# Nanobody substitutions at a helical face of an Hpt domain-containing protein

The target was an Hpt domain-containing protein from Pseudoxanthomonas, possibly a single domain of it: MKMGREQTPPYPVLAALLGGDGRKMRSILRVFHLSVSKDIEAIEQAAARGQWFVVLRLAHRISIGCRQIGEERMAEELISDVVSAIECARTGAGSFARQFRGARHGLIQVLNLAEAYAAADELDSVA

The starting binder was a nanobody (VHH) of 122 residues: QVQLVESGGGVVQAGGSLRLSCAASGSNVDLKTMAWYRQAPGNVRRLVAAINPSGSLTNYEDSVRGRFTISRDNAENTVSLQMNSLKPEDTAIYYCNVRQSWYTRNSADDSWGQGTQVTVSS

Predicted structure:
């Protein structure tokens, strides 16, 4: 634990809600990571079928998860980006996948940090 | 829907080295944890090494720590296992595995390769 160089930044919003309970924080971040990873895949599948209401519902679900862990900016940007990507696909101005690429990248960064944080506490507890 | 093809297995003398490679095809492999398992005759399949999507988390079975190195290339959707200082005990079929997250184990959603034989002769 204490052997790492710079620690992954804490989740202050989540910590405040949970009274700093590290086990609960790790549990929530694990569920968040798994759920959002699956929802990204589902968005791409739904978009390939032109199921735009499904895409919006999945994006909303991801945004709720992001807000829960304190990622407010990602939550807002995701909805805006998905709406724009749908419009591009529906008007023929571009593909959903191309327009979604930036939001997908941002979500991957959020997921990577959540995964690293949750796993770091496990390594400490094994010692 | 992820398909995995292992390569790089073979016969090698004790103390030698091999590099296994696994090519993954399918969507969203860059979101998933990749791993190597092995199965010796008469034994269960066991985890050898795992690596998360960013490469920031790796884990190794104790018997291979310091000798084996797992790595991945997300641009090519590949995972590799560099195996050094090989011992007869490392003889097994090595399987590539892709799973949804670092935390999931033995899920029905896992994808597996066909396996590649590694034989270490004394």
């Amino acid at each position: 634990m204490k052997m790492g160089r710079e620690q992954t930044p804490p989740y202050p919003v989540l910590a405040a809600l949970l009274g700093g309970d590290g086990r609960k924080m790790r549990s929530i971040l694990r569920v968040f990571h798994l759920s959002v990873s699956k929802d990204i895949e589902a968005i791409e599948q739904a978009a390939a079928r032109g199921q735009w209401f499904v895409v919006l519902r999945l994006a909303h679900r991801i945004s709720i998860g992001c807000r829960q862990i304190g990622e407010e900016r990602m939550a807002e940007e995701l909805i805006s980006d998905v709406v724009s990507a749908i419009e591009c696909a529906r008007t023929g101005a571009g593909s959903f996948a191309r327009q979604f690429r930036g939001a997908r990248h941002g979500l991957i960064q959020v997921l990577n940090l959540a995964e690293a944080y949750a796993a770091a506490d496990e390594l400490d507890s094994v010692a | 829907q992820v398909q995995l093809v292992e390569s790089g297995g073979g016969v090698v003398q004790a103390g030698g080295s091999l590099r296994l490679s696994c090519a993954a095809s399918g969507s969203n492999v860059d979101l998933k944890t990749m791993a190597w398992y092995r199965q010796a005759p008469g034994n269960v399949r066991r985890l050898v090494a795992a690596i998360n999507p960013s490469g920031s988390l790796t884990n190794y079975e104790d018997s291979v720590r310091g000798r084996f190195t797992i790595s991945r290339d997300n641009a090519e959707n590949t995972v590799s296992l560099q195996m050094n200082s090989l011992k007869p005990e490392d003889t097994a079929i090595y399987y590539c595995n892709v799973r949804q997250s670092w935390y999931t184990r033995n899920s029905a959603d896992d994808s597996w390769g066909q396996g590649t034989q590694v034989t270490v002769s004394s």

Residues are numbered sequentially along each chain, without an antibody numbering scheme. The site lay on the target's helices, spanning R30 to E44 on one side and R104 to L123 on the other. The nanobody's CDR1 faced the target's I40, E41, R104 and I108, CDR2 lay along N112 to A119, and CDR3 reached between L34 and E115. All structures and binding effects here were computed, not measured, and may be mistaken. Each trial altered the current lead, the best design up to that point, and was compared with it.

## CDR1 and its neighbouring loops

Trial 1 combined D30N, P53S and S101T. The binder's D30 had formed a salt bridge with the target's R104, while P53 grazed the target's N112 and E115, and S101 its H33, L34 and E115. The variant ranked far lower. N30 kept a hydrogen bond to R104, S53 remained peripheral, and T101 pressed against H33 and L34. The binder's L57 lost the target's A119, and its framework Y37 met the target's A127. Losing the charge pair or crowding position 101 could each have been responsible.

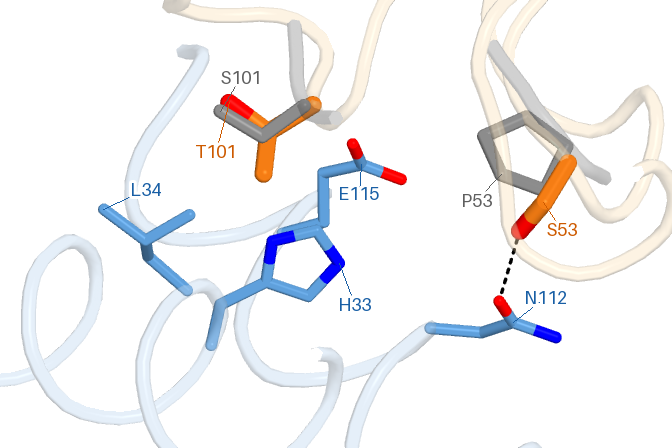
S101T and P53S beside the target's H33, L34, N112 and E115, with old side chains in gray, new ones in orange and target residues in blue. These views use one predicted model apiece and draw its polar contacts as dashes; the text goes by what most predictions agree on, which may be fewer bonds.

Trial 2 made N28V, T33F and S101R. The binder's N28 had rested against the target's E41 and hydrogen-bonded to E44 and R104; its T33, like S101, only brushed the target's E115. This design came out far behind in the prediction and could not be placed reliably on the target. Valine cannot make asparagine's side-chain hydrogen bonds, and the other substitutions added considerable bulk, but their effects could not be separated.

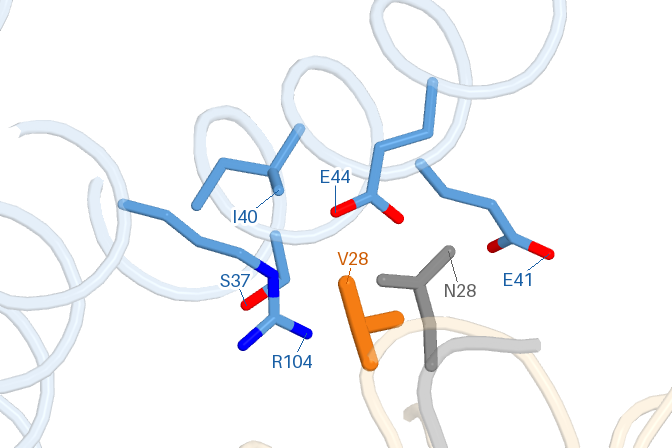
N28V among the target's I40, E41, E44 and R104.

In trial 3, S54Y, S101F and W102Y were introduced together. The binder's S54 had lain against the target's N112, S101 lightly met H33, L34 and E115, and W102 both leaned on E115 and made a backbone hydrogen bond to it. The modelled interaction became much weaker, and no dependable complex emerged. Aromatic rings may not have fitted where the serines had been, although the change at 102 was also a candidate.

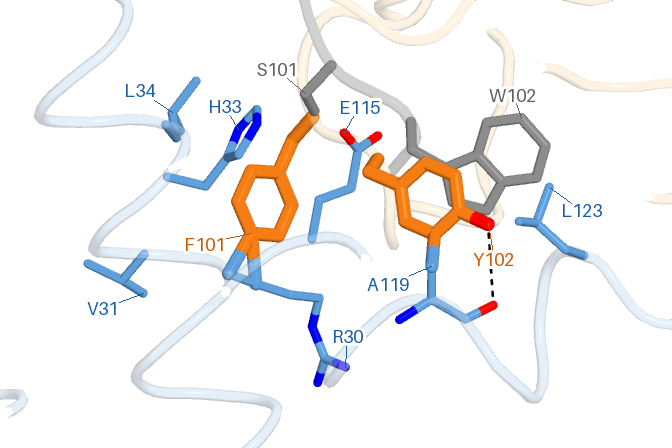
W102Y and S101F near the target's H33, L34, E115 and A119.

Trial 4 made N28D alone, in the CDR1 residue that touched the target's E41, E44 and R104. It was predicted to be very harmful, leaving the binding orientation uncertain. Aspartate has nearly the shape of asparagine, but it lacks the amide hydrogen-bond donor and would put a negative charge beside two glutamates. That repulsion probably outweighed any attraction to R104.

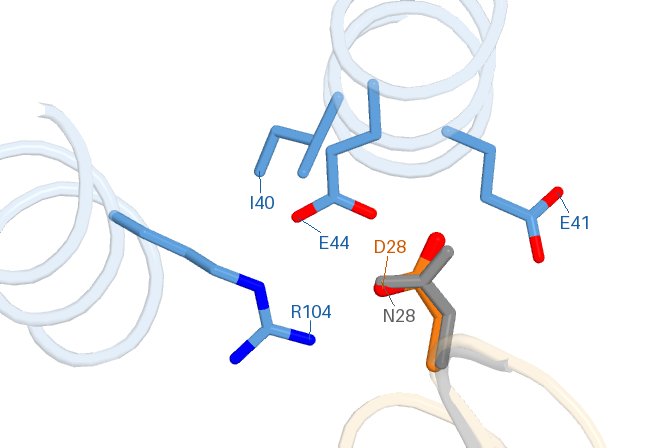
N28D, laid onto the earlier design's pose, beside the target's E41, E44 and R104.

## CDR3 against the target's E115 and A119

Trial 5 isolated W102Y, replacing the tryptophan that lay on the target's E115 and bonded to it through the backbone. The design ranked far lower. The nanobody shifted on the target, and Y102 retained only a glancing contact with E115, without the hydrogen bond. Tyrosine's hydroxyl may have been poorly accommodated near the target's nonpolar A119 and L123. This substitution could have sufficed to explain trial 3.

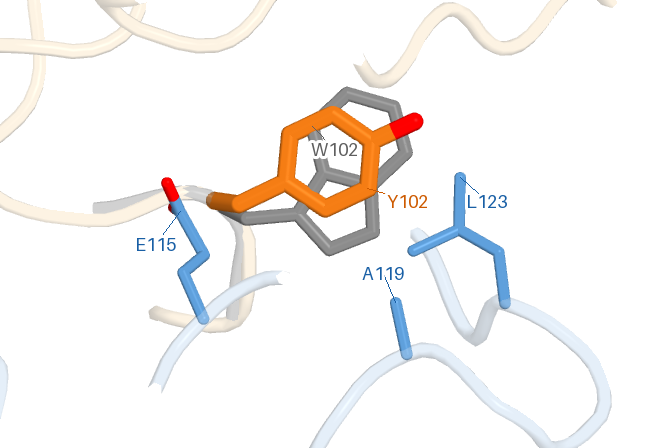
W102Y with the target's E115, A119 and L123.

Trial 6 brought together L57P, W102G and T104V. The binder's L57 had lain across the target's E115 and A119, W102 engaged E115, and the binder's T104 had no consistent partner. The prediction put this variant far behind, with no trustworthy arrangement of the two chains. Glycine removed the ring altogether and proline constrained the CDR2 backbone, so contact around E115 may have suffered from both sides.

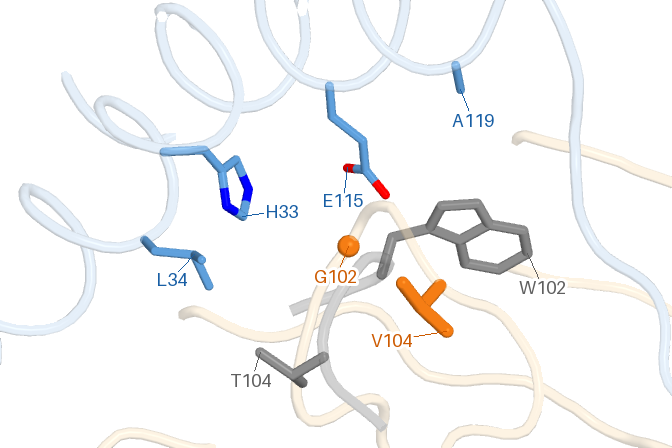
W102G and T104V near the target's H33, L34, E115 and A119.

Trial 7 tested Y103D. The binder's Y103 had nestled against the target's R30, E115 and A118 and hydrogen-bonded to the backbone of E115 and A119. The modelled interaction was far weaker, and the nanobody had no well-defined position. Although aspartate might have paired with the target's R30, it gave up the ring's broad surface and brought a negative charge close to E115 and E122, both plausible costs.

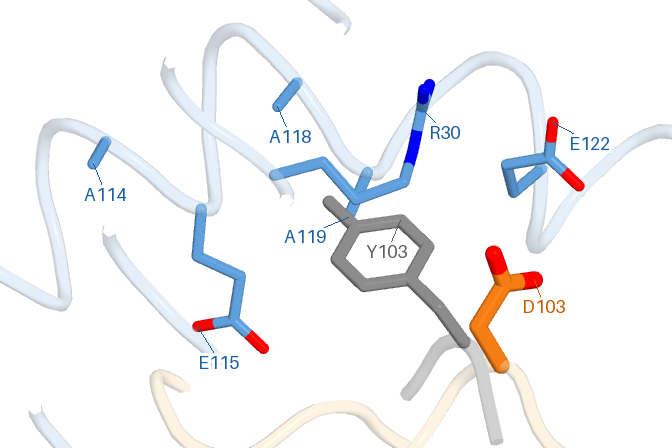
Y103D among the target's R30, E115, A118, A119 and E122.

Trial 8 changed the same tyrosine, with the same contacts, through Y103F. This variant ranked higher and became the current lead. F103 still sat against the target's R30, E115 and A118, and added close contact with A119 while giving up the hydrogen bonds. Together with trial 7, this suggested that the ring was what mattered. The hydroxyl's bonds may not have repaid the cost of removing it from water.

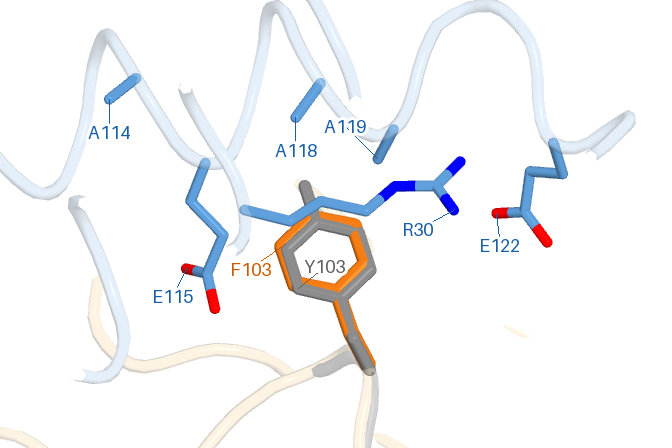
Y103F among the target's R30, E115, A118, A119 and E122.

## CDR2 and the adjoining contacts

Trial 9 combined D30Y, L57W and Q100W. In the lead, the binder's D30 paired with the target's R104, L57 covered E115, A116 and A119, and Q100 lay against L34 and K38. The combination was predicted to be very harmful and yielded no credible complex. It removed the salt bridge and placed large rings in all three loops, possibly more than the interface could hold.

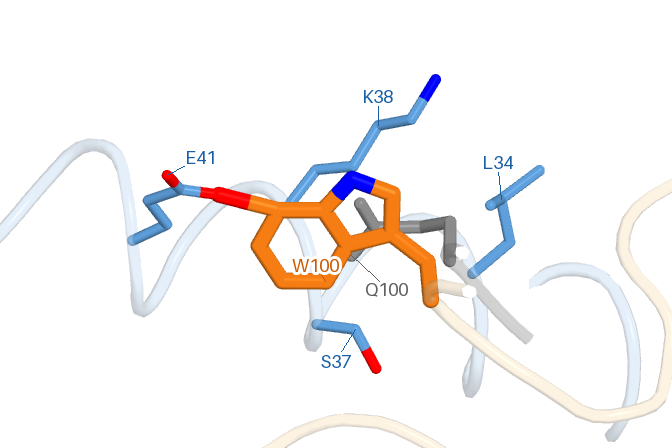
Q100W beside the target's L34, S37, K38 and E41.

Trial 10 made S54L, S101A and W102F. The binder's S54 had touched the target's N112, S101 skimmed H33, L34 and E115, and W102 was seated on E115. The design came out ahead in the prediction, and all three substitutions were carried forward.

L54 reached the target's I108 as well as N112, A101 stayed in light contact, and F102 kept the backbone bond to E115 while extending to A119 and L123. Elsewhere, the binder's N52 and S56 gained hydrogen bonds to N112, and its L31 met the target's R104. The contacts from N28 to R104, L57 to A119 and Q100 to K38 were lost or loosened. Better matching of nonpolar surfaces was a likely reason for the gain, though no single substitution could be credited. The contrast with W102Y was consistent with a hydroxyl being unwelcome at 102.

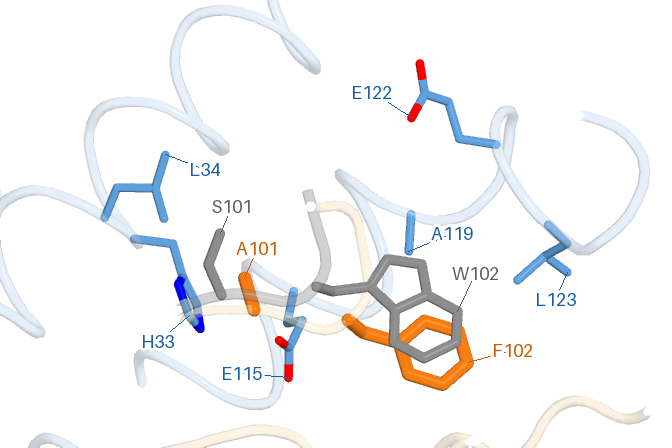
W102F and S101A near the target's H33, L34, E115, A119 and L123.

Trial 11 introduced N52F, L57I and F102L. The binder's N52 had hydrogen-bonded to the target's N112 and E115, L57 rested on E115 and A116, and F102 spanned E115, A119 and L123. The variant ranked far below the lead, and its placement was unresolved. Phenylalanine could not reproduce the bonds of N52, and leucine lacked the flat ring at 102; either loss might have been decisive.

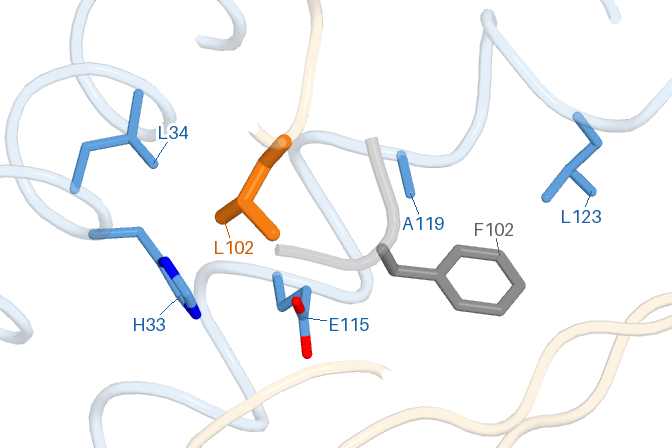
F102L, laid onto the earlier design's pose, near the target's E115, A119 and L123.

## The rim of the site and the flanks of CDR3

Trial 12 made A108E, at a binder CDR3 position with no persistent target contact. It was predicted to be harmless, ranking about level with the lead, and was not adopted. E108 found no steady partner either, so its charge probably faced solvent.

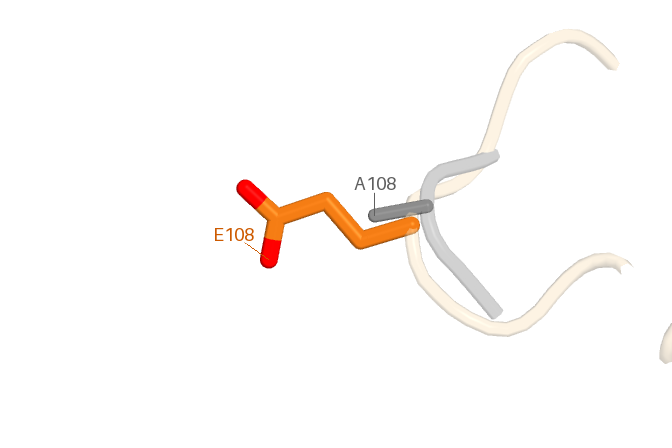
A108E in the binder, with no target residue close enough to be drawn.

In trial 13, D30W, L54E and R105T were combined. The binder's D30 had held the target's R104, L54 lay on the target's I108 and N112, and R105 just reached E122. The modelled interaction weakened greatly, with no reliable binding orientation. The salt bridge was again removed, and a charged group replaced leucine beside the hydrophobic I108. These seemed likelier causes than the change at the marginal position 105.

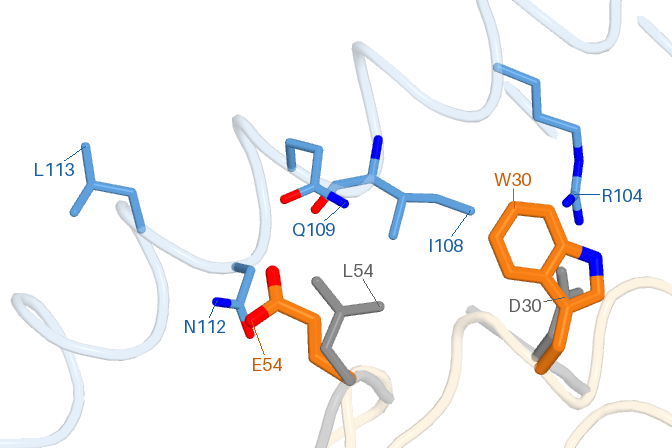
D30W and L54E, laid onto the earlier design's pose, near the target's R104, I108, Q109 and N112.

Trial 14 made T33I, L54P and D109P. The binder's T33 and D109 had only grazed the target's E115 and K38, respectively, whereas L54 sat firmly on the target's I108 and N112. This design fell far behind in the prediction, and no convincing complex was obtained. Proline at 54 would lack leucine's reach, and either proline might have distorted its loop.

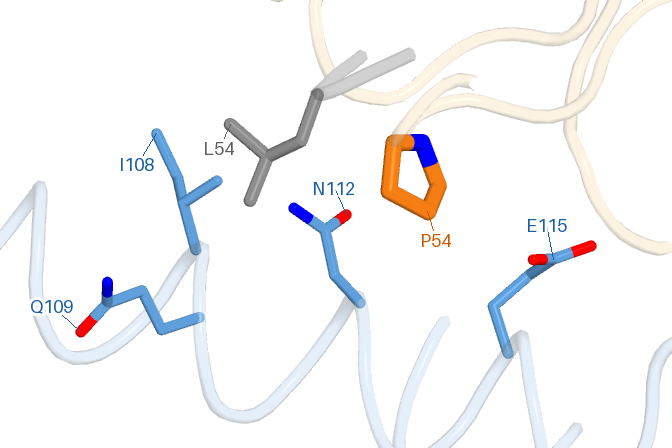
L54P beside the target's I108, Q109, N112 and E115.

Trial 15 tested A101G alone, removing a methyl group that lightly touched the target's H33, L34 and E115. The variant ranked far lower. G101 lost L34, the binder's F102 lost the target's A119, and F103 lost its hold on H33 and L34, by then part of the lead's interface. A restored bond from the binder's N28 to the target's R104, and a contact from L54 to the target's Q109, did not compensate. Glycine's flexibility probably loosened the loop that presented both rings.

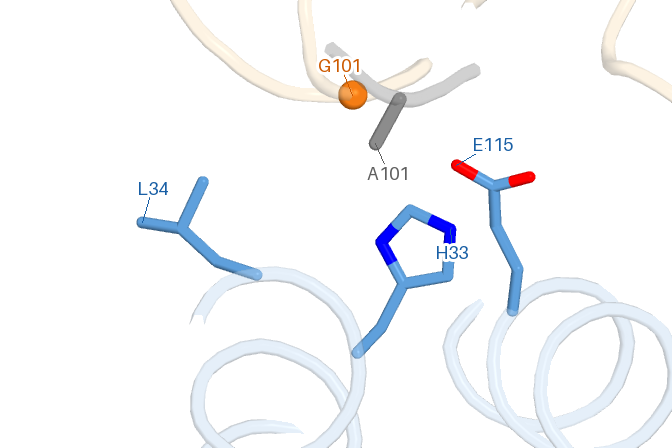
A101G near the target's H33, L34 and E115.

Trial 16 combined Q100P, R105S and A108E. The binder's Q100 now only skirted the target's H33, L34, S37, K38 and E41, R105 brushed E122, and A108 had no regular partner. The substitutions were together predicted to be helpful, and all were kept. P100 lightly touched H33 and L34, while S105 and E108 made no steady contact, so their own contacts did not explain the gain. Since A108E alone had been neutral, the benefit more likely came from Q100P or R105S. Proline may have steadied CDR3, whose T104 lay against the target's L34 in this design.

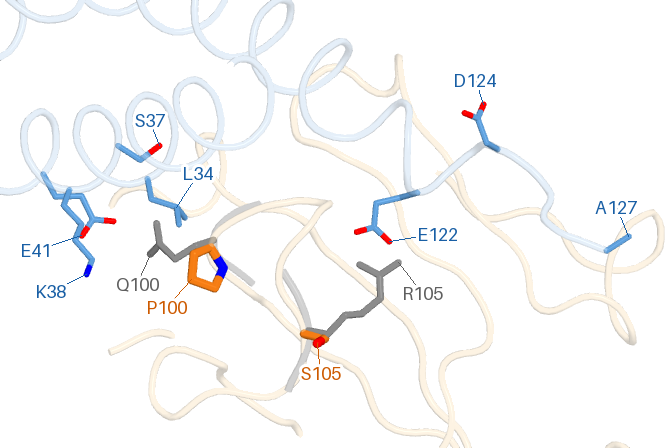
Q100P and R105S, with the target's L34, S37, K38, E41 and E122.

## The resulting interface

The best design overall was that of trial 16, carrying S54L, Q100P, S101A, W102F, Y103F, R105S and A108E. It ranked far higher than the start, and its interface was predicted with confidence.

Its sequence was: QVQLVESGGGVVQAGGSLRLSCAASGSNVDLKTMAWYRQAPGNVRRLVAAINPLGSLTNYEDSVRGRFTISRDNAENTVSLQMNSLKPEDTAIYYCNVRPAFFTSNSEDDSWGQGTQVTVSS

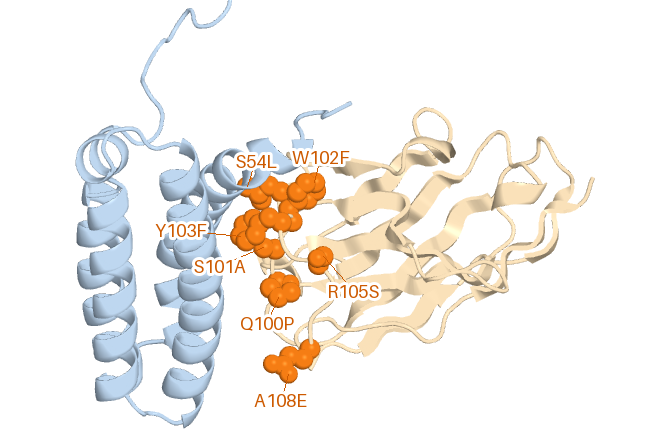
The whole final complex, with the target in pale blue, the binder in pale orange and side chains that differ from the start as orange spheres.

In CDR1, the predictions favored keeping a polar pattern matched to the target: a neutral amide at N28 for E44 and R104, an acid at D30 for R104, and a base at K32 for E41. The binder's L31 supplied nonpolar contact with the target's I40 and I108, though neither it nor K32 was varied. In CDR2, the favored arrangement had N52 and S56 hydrogen-bonding to the target's N112, with N52 also reaching E115, and leucines at 54 and 57 covering the target's I108 and A116. In CDR3, it had phenylalanines at 102 and 103, lying on the target's E115 and the nonpolar surface of L34, A118 and A119, preceded by a small alanine at 101. Proline at 100 was accommodated, and binder positions 105 and 108 needed no direct contact.

The clearest things to avoid, each predicted to be very harmful on its own, were aspartate at binder positions 28 or 103, tyrosine at 102 and glycine at 101. Removing the acid at 30, enlarging 101, replacing N52 or L57, and putting tyrosine, glutamate or proline at 54 were also disfavored, but only in combinations, so their individual costs remained uncertain.